Nanobody variants against an EthD domain-containing protein

The target is an EthD domain-containing protein, with this sequence: MAKLVALYNVPADRNAFDAYYFEKHIPLAKSIPGLRRYEVSVGSVASAKGESPYALAAILSFDSLDALQQAMTTPEAAATTADLQNFAQAGVELLVFDTKEV

The starting nanobody (VHH) is: QVQLQESGGGLVQPGGSLRLSCAASGFDFGRYSMSWVRQAPGEGREWVSTILLFSLGIYYADSVEGRFTIARDNVKNTLYLLMDSLKSDDTAVYYCARTRFNIGRNEFDYWGQGTQVTVSS

Modelled complex:
């Protein structure tokens, strides 16, 4: 399984962020072909460093890095990534990695 | 050492097409976002396009959207810019740059030497 993790920075207006994310962004992202699982954090995102810089963590699962890369060539994925500029102006970290069971 | 080397520039007529390449070495290419930035004579640098790590996303400047296509080959460690419907306004030195992605404002930590594109009849 490969993971795409999005760590969204705390926005200026949290209510506007949440409304857009859940009403507009999530439905768009769910249309990405090959997406196996899509999880979002519930409540605050805590950090051991003290006050967390993150408002929301999203985890998208794909069968492999190759499957993830193929999914990103689709119009649905392109639309999803382009949509970040509509609500994630405070910033977002995008992390990509493969996994194995240990 | 991070190295970026652009190629494929040249003279082309208006309406023509050109493909730029950027050979990357000294870093794990597929794990970095990459951009094209251009500089016309007497002008500041103008961002053209960005492709994210793992091809997660692609962004274009309004001035080139629909005419230019950014692509990458993570096996050959090469960044591309396919330029169609070229105009005289596209005349510039084109730079390949390694990118620290930030919505609305990218940062660039390594640059190539540039390749000249001239659009003239």

Nothing here rests on a binding experiment; the structures and the outcomes are all computed predictions.

The first design carries L56W/Y59H, both in the binder's CDR2 (numbering is sequential along each chain), and is expected to be a weaker binder than the start. Originally, binder L56 lies against the target's hydrophobic L4, M72, L94 and V96 and makes a backbone hydrogen bond to target T81. Binder Y59 rests on T81 and hydrogen bonds to its backbone. The mutant cannot be placed reliably, so its contacts are unknown. Tryptophan may be too bulky, or histidine too polar, but the effects cannot be separated here. The start remains the incumbent, the design to beat.

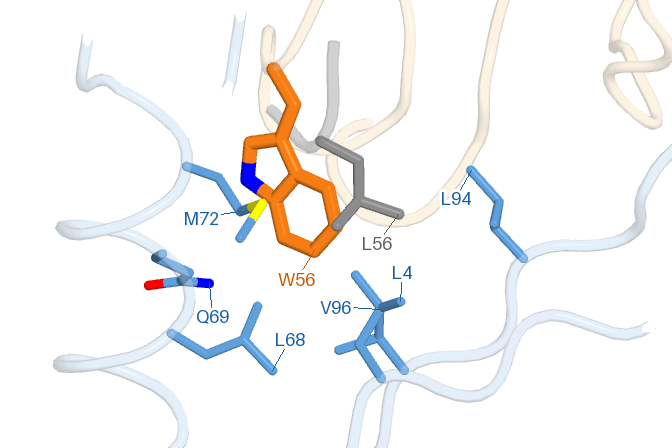
L56W is shown with the old side chain in gray, the new one in orange, and target residues including L4, M72, L94 and V96 in blue. Here and below, any dashes link polar atoms that lie close in one sampled model; the text follows the consensus of the predictions, so the two can differ.

With Y59F alone, predicted binding is essentially unchanged. Removing the tyrosine hydroxyl costs the hydrogen bond to the backbone of target T81, but the ring still leans on T81 and now also meets target Q85. Perhaps the ring does most of the work, since a hydrogen bond at an interface often just replaces one with water. The incumbent keeps Y59.

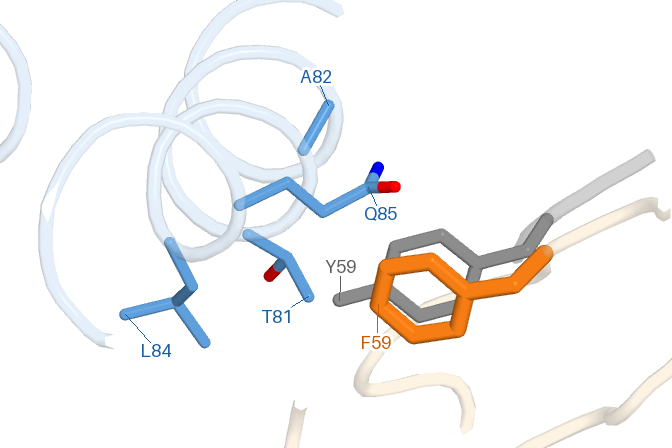
Y59F is shown beside target T81, A82, L84 and Q85.

The pair L56T/Y59S is predicted to destabilize the complex severely. Both CDR2 side chains become smaller and more polar, and the model finds no trustworthy arrangement for the complex. Threonine probably covers less of the hydrophobic surface around target M72 and L94 than leucine does, and serine has no ring to lay against target T81. Either loss could dominate, and neither mutation is kept.

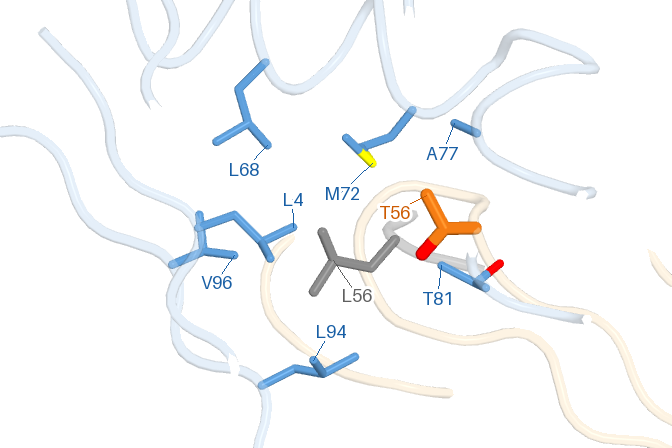
L56T appears among target residues including L4, M72, T81, L94 and V96.

L53F, also in CDR2, improves predicted binding. The binder's leucine only grazes target L94, whereas phenylalanine settles against both L94 and V96. These are nonpolar residues on a target strand, and a longer, flat side chain plausibly buries surface that leucine leaves uncovered. The L53F design becomes the incumbent.

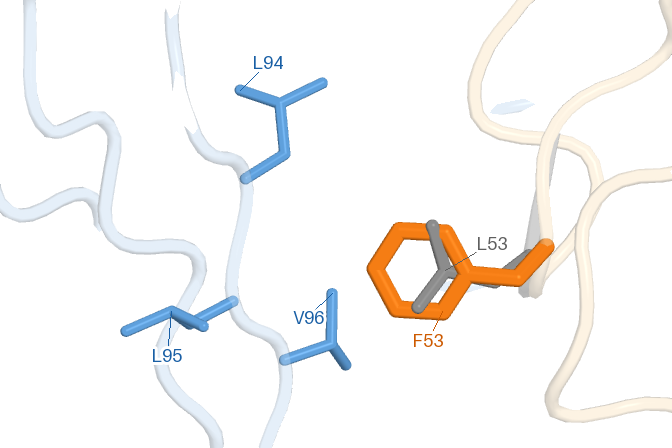
L53F is drawn with target L94, L95 and V96.

Adding F54P/I103V gives a design that is far less likely to bind, by the model. In the incumbent, F54 of CDR2 contacts target Q69 and V96, bridging a helix and a strand, while I103 of CDR3 sits against target L84. The mutant's placement is too uncertain to read contacts from. Proline removes an aromatic ring and restricts the loop backbone, and valine shortens a hydrophobic side chain, so either or both could be responsible. F54 and I103 stay.

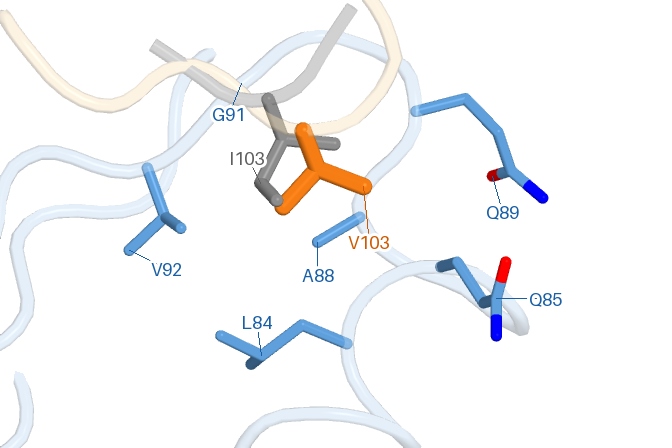
I103V is shown near target L84, Q85, A88, Q89 and V92.

Y59F, now on the F53 background, leaves predicted binding about level with the incumbent. Tyrosine and phenylalanine both contact target T81 and Q85 here. The hydrogen bond to the T81 backbone disappears, and binder I103 picks up a contact with Q85. The hydroxyl again looks dispensable, but removing it brings no clear benefit, so the incumbent stands.

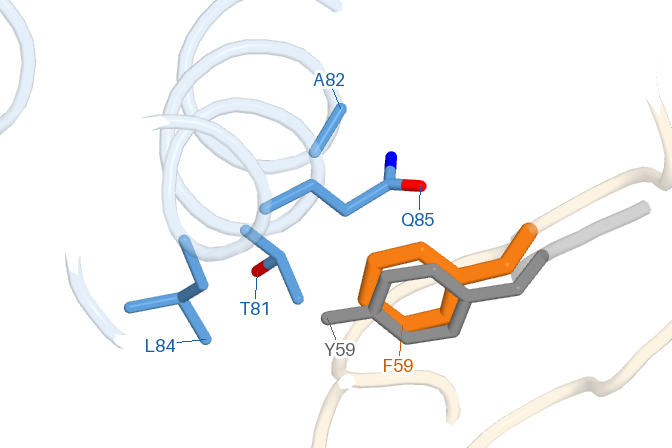
Target T81, A82, L84 and Q85 are drawn around Y59F.

The CDR2 combination L52S/F54I sharply reduces predicted binding. Beforehand, binder L52 makes only glancing contact with target T81 and L94, and binder F54 lies across target Q69 and V96. Afterwards there is no dependable bound structure. Isoleucine is hydrophobic but may not span the same gap as a phenyl ring, and L52 could help shape the loop despite its slight contact. Both designs that replace F54 have fared badly, though each carries a second mutation. This pair is dropped.

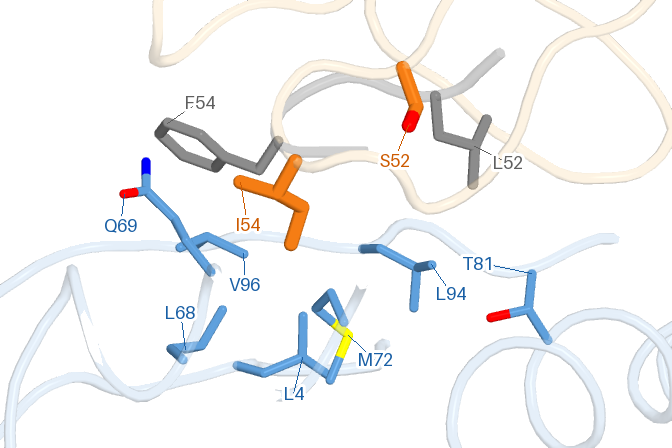
F54I and L52S appear with target residues including Q69, M72, T81, L94 and V96.

L56I/F101W, which alters CDR2 and CDR3 together, is predicted to stabilize the complex. Binder I56 keeps leucine's contacts with target M72, L94 and V96 and the backbone hydrogen bond to T81, but no longer reaches L4. Where binder F101 merely brushes target V92 and L94, the larger tryptophan ring lies firmly against both. Binder F53 also gains a contact with target L95. Fuller coverage of this hydrophobic strand is a reasonable explanation, although the gain belongs to the pair. Both mutations join L53F in the new incumbent.

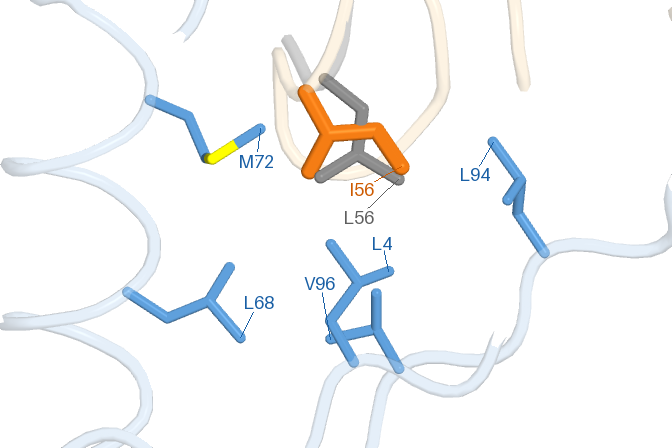
L56I is shown among target L4, L68, M72, L94 and V96.

The Y59H design is expected to be a much weaker binder than this incumbent. Tyrosine's close contact with target T81 and its hydrogen bond to the backbone there give way to faint contacts with T81 and A82. Since phenylalanine lacks that bond too and is tolerated, lost packing is the likelier cause. Histidine is aromatic, but its smaller, more polar ring seems a poor match for this face of the target helix. Y59 is retained.

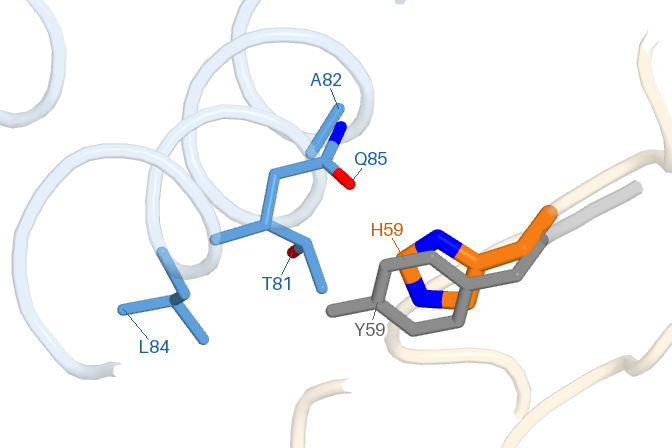
Y59H is drawn next to target T81, A82, L84 and Q85.

Predicted binding is reduced with Y59T. The short threonine makes no lasting contact with the target, so both of tyrosine's interactions with T81 are gone. Binder I103 gains contacts with target Q85 and A88, apparently too little to compensate. The result fits a need for a larger ring at 59, though the contacts do not explain why threonine costs less than histidine. The incumbent is unchanged.

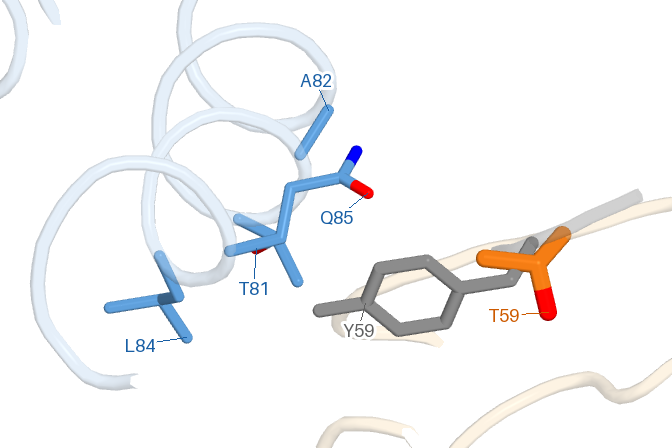
Y59T is shown alongside target T81, A82, L84 and Q85.

In CDR3, W101Y is predicted to destabilize the complex greatly. Tryptophan covers target V92 and L94, while tyrosine only skims L94, and a new contact between binder I103 and target A88 does not rescue the design. Tyrosine's marginal contact resembles that of the original F101, suggesting that a single ring is too small for this patch. The incumbent keeps W101.

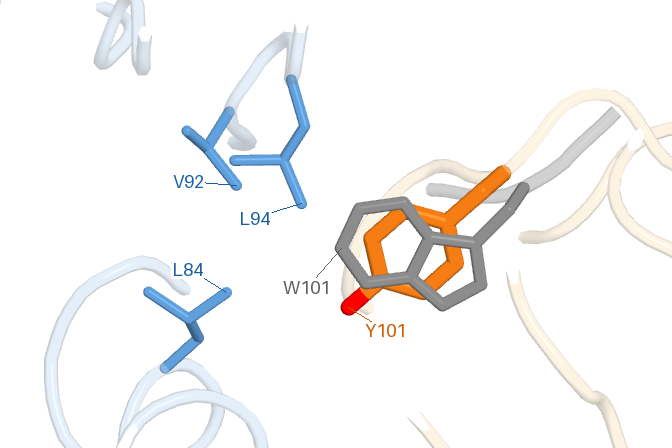
W101Y appears with target L84, V92 and L94.

By the model, W101L makes the nanobody far less likely to bind. The ring system that covers target V92 and L94 is removed, and the binder can no longer be positioned with any certainty. Leucine is thoroughly nonpolar, so hydrophobicity alone seems insufficient here, and the breadth of tryptophan probably matters. The mutation is discarded.

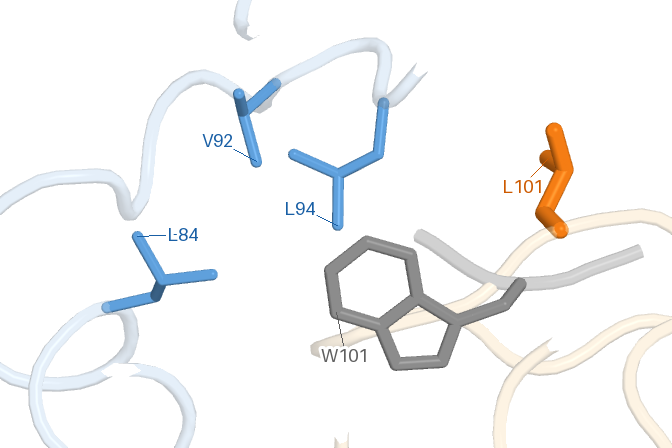
W101L is laid onto the earlier design's pose, with target L84, V92 and L94 drawn.

Back in CDR2, F53V is expected to give a weaker binder. Phenylalanine runs along target L94, L95 and V96, whereas valine has no consistent contact with the target. Valine may simply be too short, and its branching close to the backbone could also disfavor the loop's conformation. F53 stays in the incumbent.

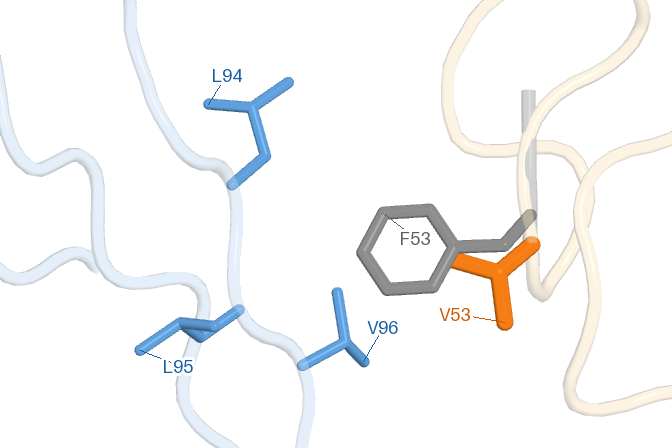
F53V is shown beside target L94, L95 and V96.

W101M brings a large reduction in predicted binding. Methionine preserves the contact with target L94 but loses the one with V92. A slim, flexible chain can apparently reach the strand without covering it as a rigid double ring does. With tyrosine, leucine and methionine all doing so poorly, the case for tryptophan's size and shape is strong, and W101 remains.

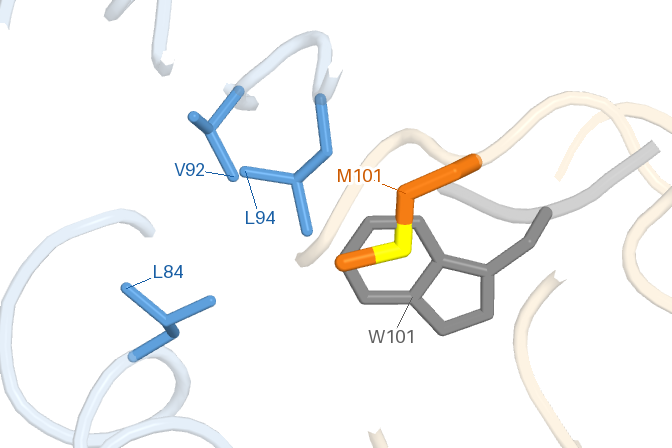
Target L84, V92 and L94 are drawn with W101M.

The single mutation Y59S is predicted to destabilize the complex. Like threonine, serine fails to hold any contact with the target, giving up the packing and the hydrogen bond at T81. Binder I103 again gains target A88 without offsetting the loss. Serine has a hydroxyl, but presumably that is little use without the reach and surface of a ring. Y59 is kept.

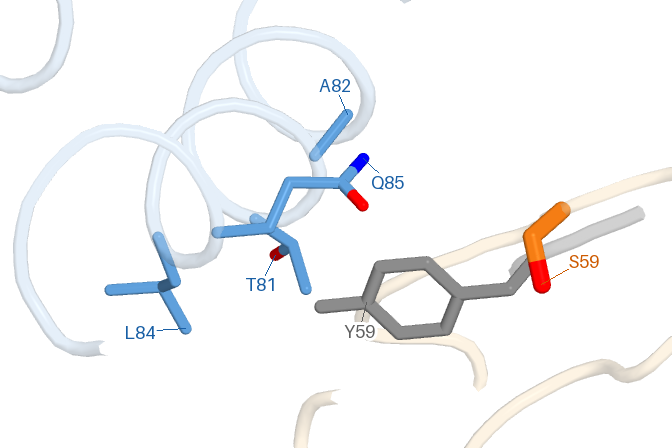
Y59S appears near target T81, A82, L84 and Q85.

F53L restores the starting residue, and predicted binding is about the same as for the incumbent. Phenylalanine's contacts with target L94, L95 and V96 vanish, leucine forms no persistent ones, and binder I103 gains target Q85. The earlier advantage of phenylalanine may depend on background, perhaps mattering less once W101 also covers the strand. Contacts at 53 do not explain why leucine is tolerated when valine is not, which leaves loop shape as a possibility. The incumbent retains F53.

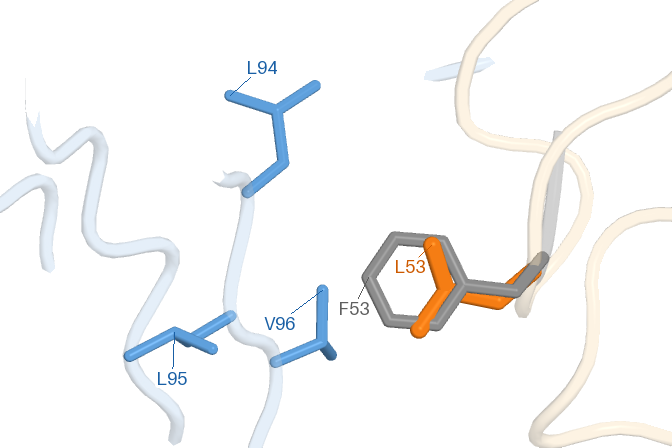
F53L is drawn alongside target L94, L95 and V96.

In CDR1, G30L is expected to make a stronger binder. Glycine has no stable contact with the target, and leucine just reaches Q69 on a target helix. So light a touch hardly explains the gain by itself. Leucine may shield the edge of the interface, or replacing a flexible glycine may steady the loop. G30L is carried into the new incumbent.

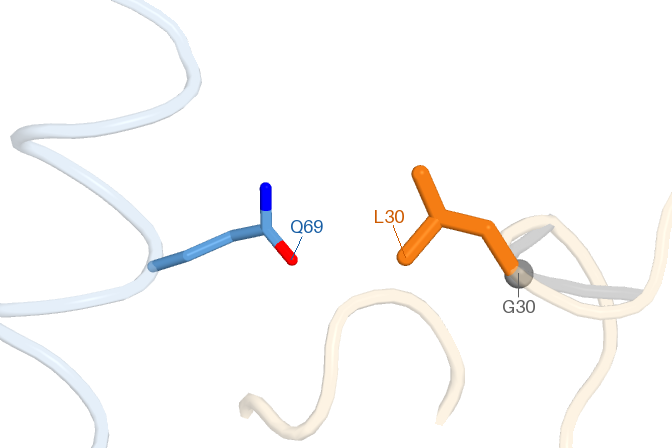
G30L is shown with target Q69.

At the same position, L30S reduces predicted binding. The light contact with target Q69 is lost, and so is the backbone hydrogen bond between binder I56 and target T81. That second change hints that residue 30 influences how CDR2 is seated. Merely having a residue other than glycine seems insufficient, so leucine's bulk or nonpolar character probably contributes. L30 stays.

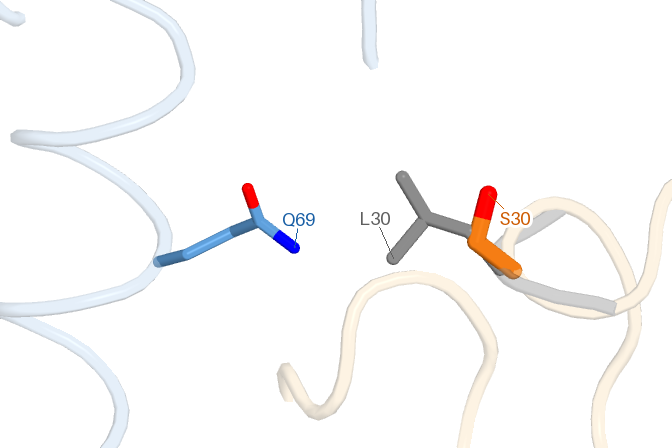
L30S appears beside target Q69.

With I56A in CDR2, the design is less likely to bind, by the model. In the incumbent, isoleucine contacts target M72 and L94 and its backbone hydrogen bonds to T81. Alanine keeps only the M72 contact, and a new hydrogen bond from binder N74 to target Q69 does not make up the difference. A larger aliphatic side chain likely fills the space between helix and strand while holding its own backbone in place. I56 is retained.

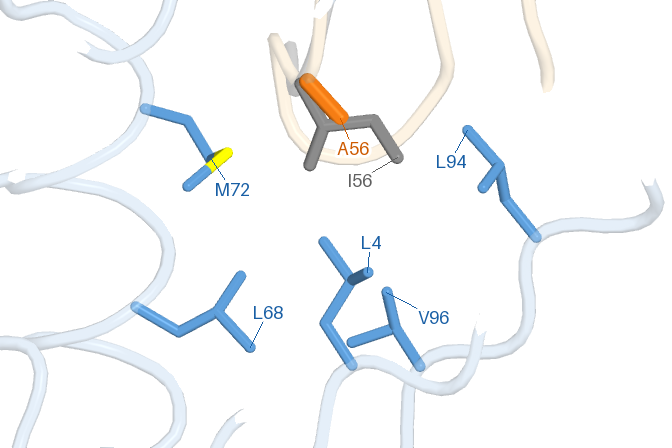
I56A is shown among target L4, L68, M72, L94 and V96.

The best design overall is G30L/L53F/L56I/F101W. It is expected to be a much stronger binder than the start, and its interface is predicted with moderate confidence.

Its sequence is: QVQLQESGGGLVQPGGSLRLSCAASGFDFLRYSMSWVRQAPGEGREWVSTILFFSIGIYYADSVEGRFTIARDNVKNTLYLLMDSLKSDDTAVYYCARTRWNIGRNEFDYWGQGTQVTVSS

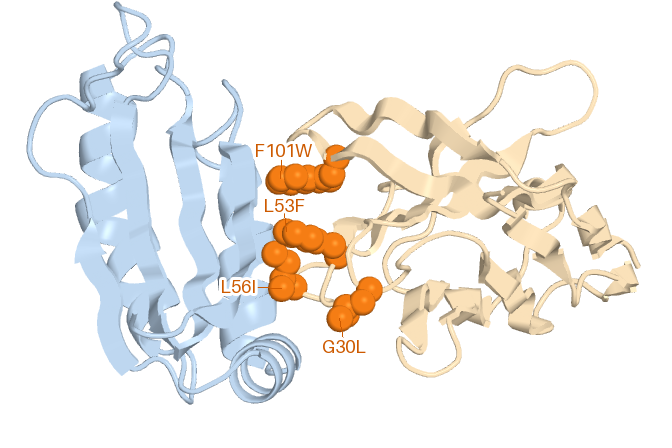
The whole final complex is shown with the target in pale blue, the binder in pale orange, and side chains that differ from the start as orange spheres.

Against this target, the predictions favor a binder whose CDR2 and CDR3 cover the hydrophobic strand from V92 to V96 and the neighboring helices. The clearest preferences are tryptophan at binder 101, over target V92 and L94, and tyrosine or phenylalanine at binder 59, against target T81 and Q85. Binder 56 suits a medium aliphatic residue such as isoleucine, contacting target M72 and L94 with its backbone bonded to T81. Phenylalanine at binder 53 lies along target L94 to V96, though leucine does about as well once I56 and W101 are present, and leucine is preferred at binder 30, near target Q69. Binder F54, against target L65, Q69 and V96, and binder I103, against target L84, Q89 and V92, look worth keeping, although neither is mutated alone.

The predictions disfavor tyrosine, leucine or methionine at 101, histidine or small polar residues at 59, alanine at 56, valine at 53, and glycine or serine at 30. In general, they reward nonpolar side chains large enough and suitably shaped to cover the target's surface, and avoiding the loss of that coverage appears to matter more than preserving a side-chain hydrogen bond.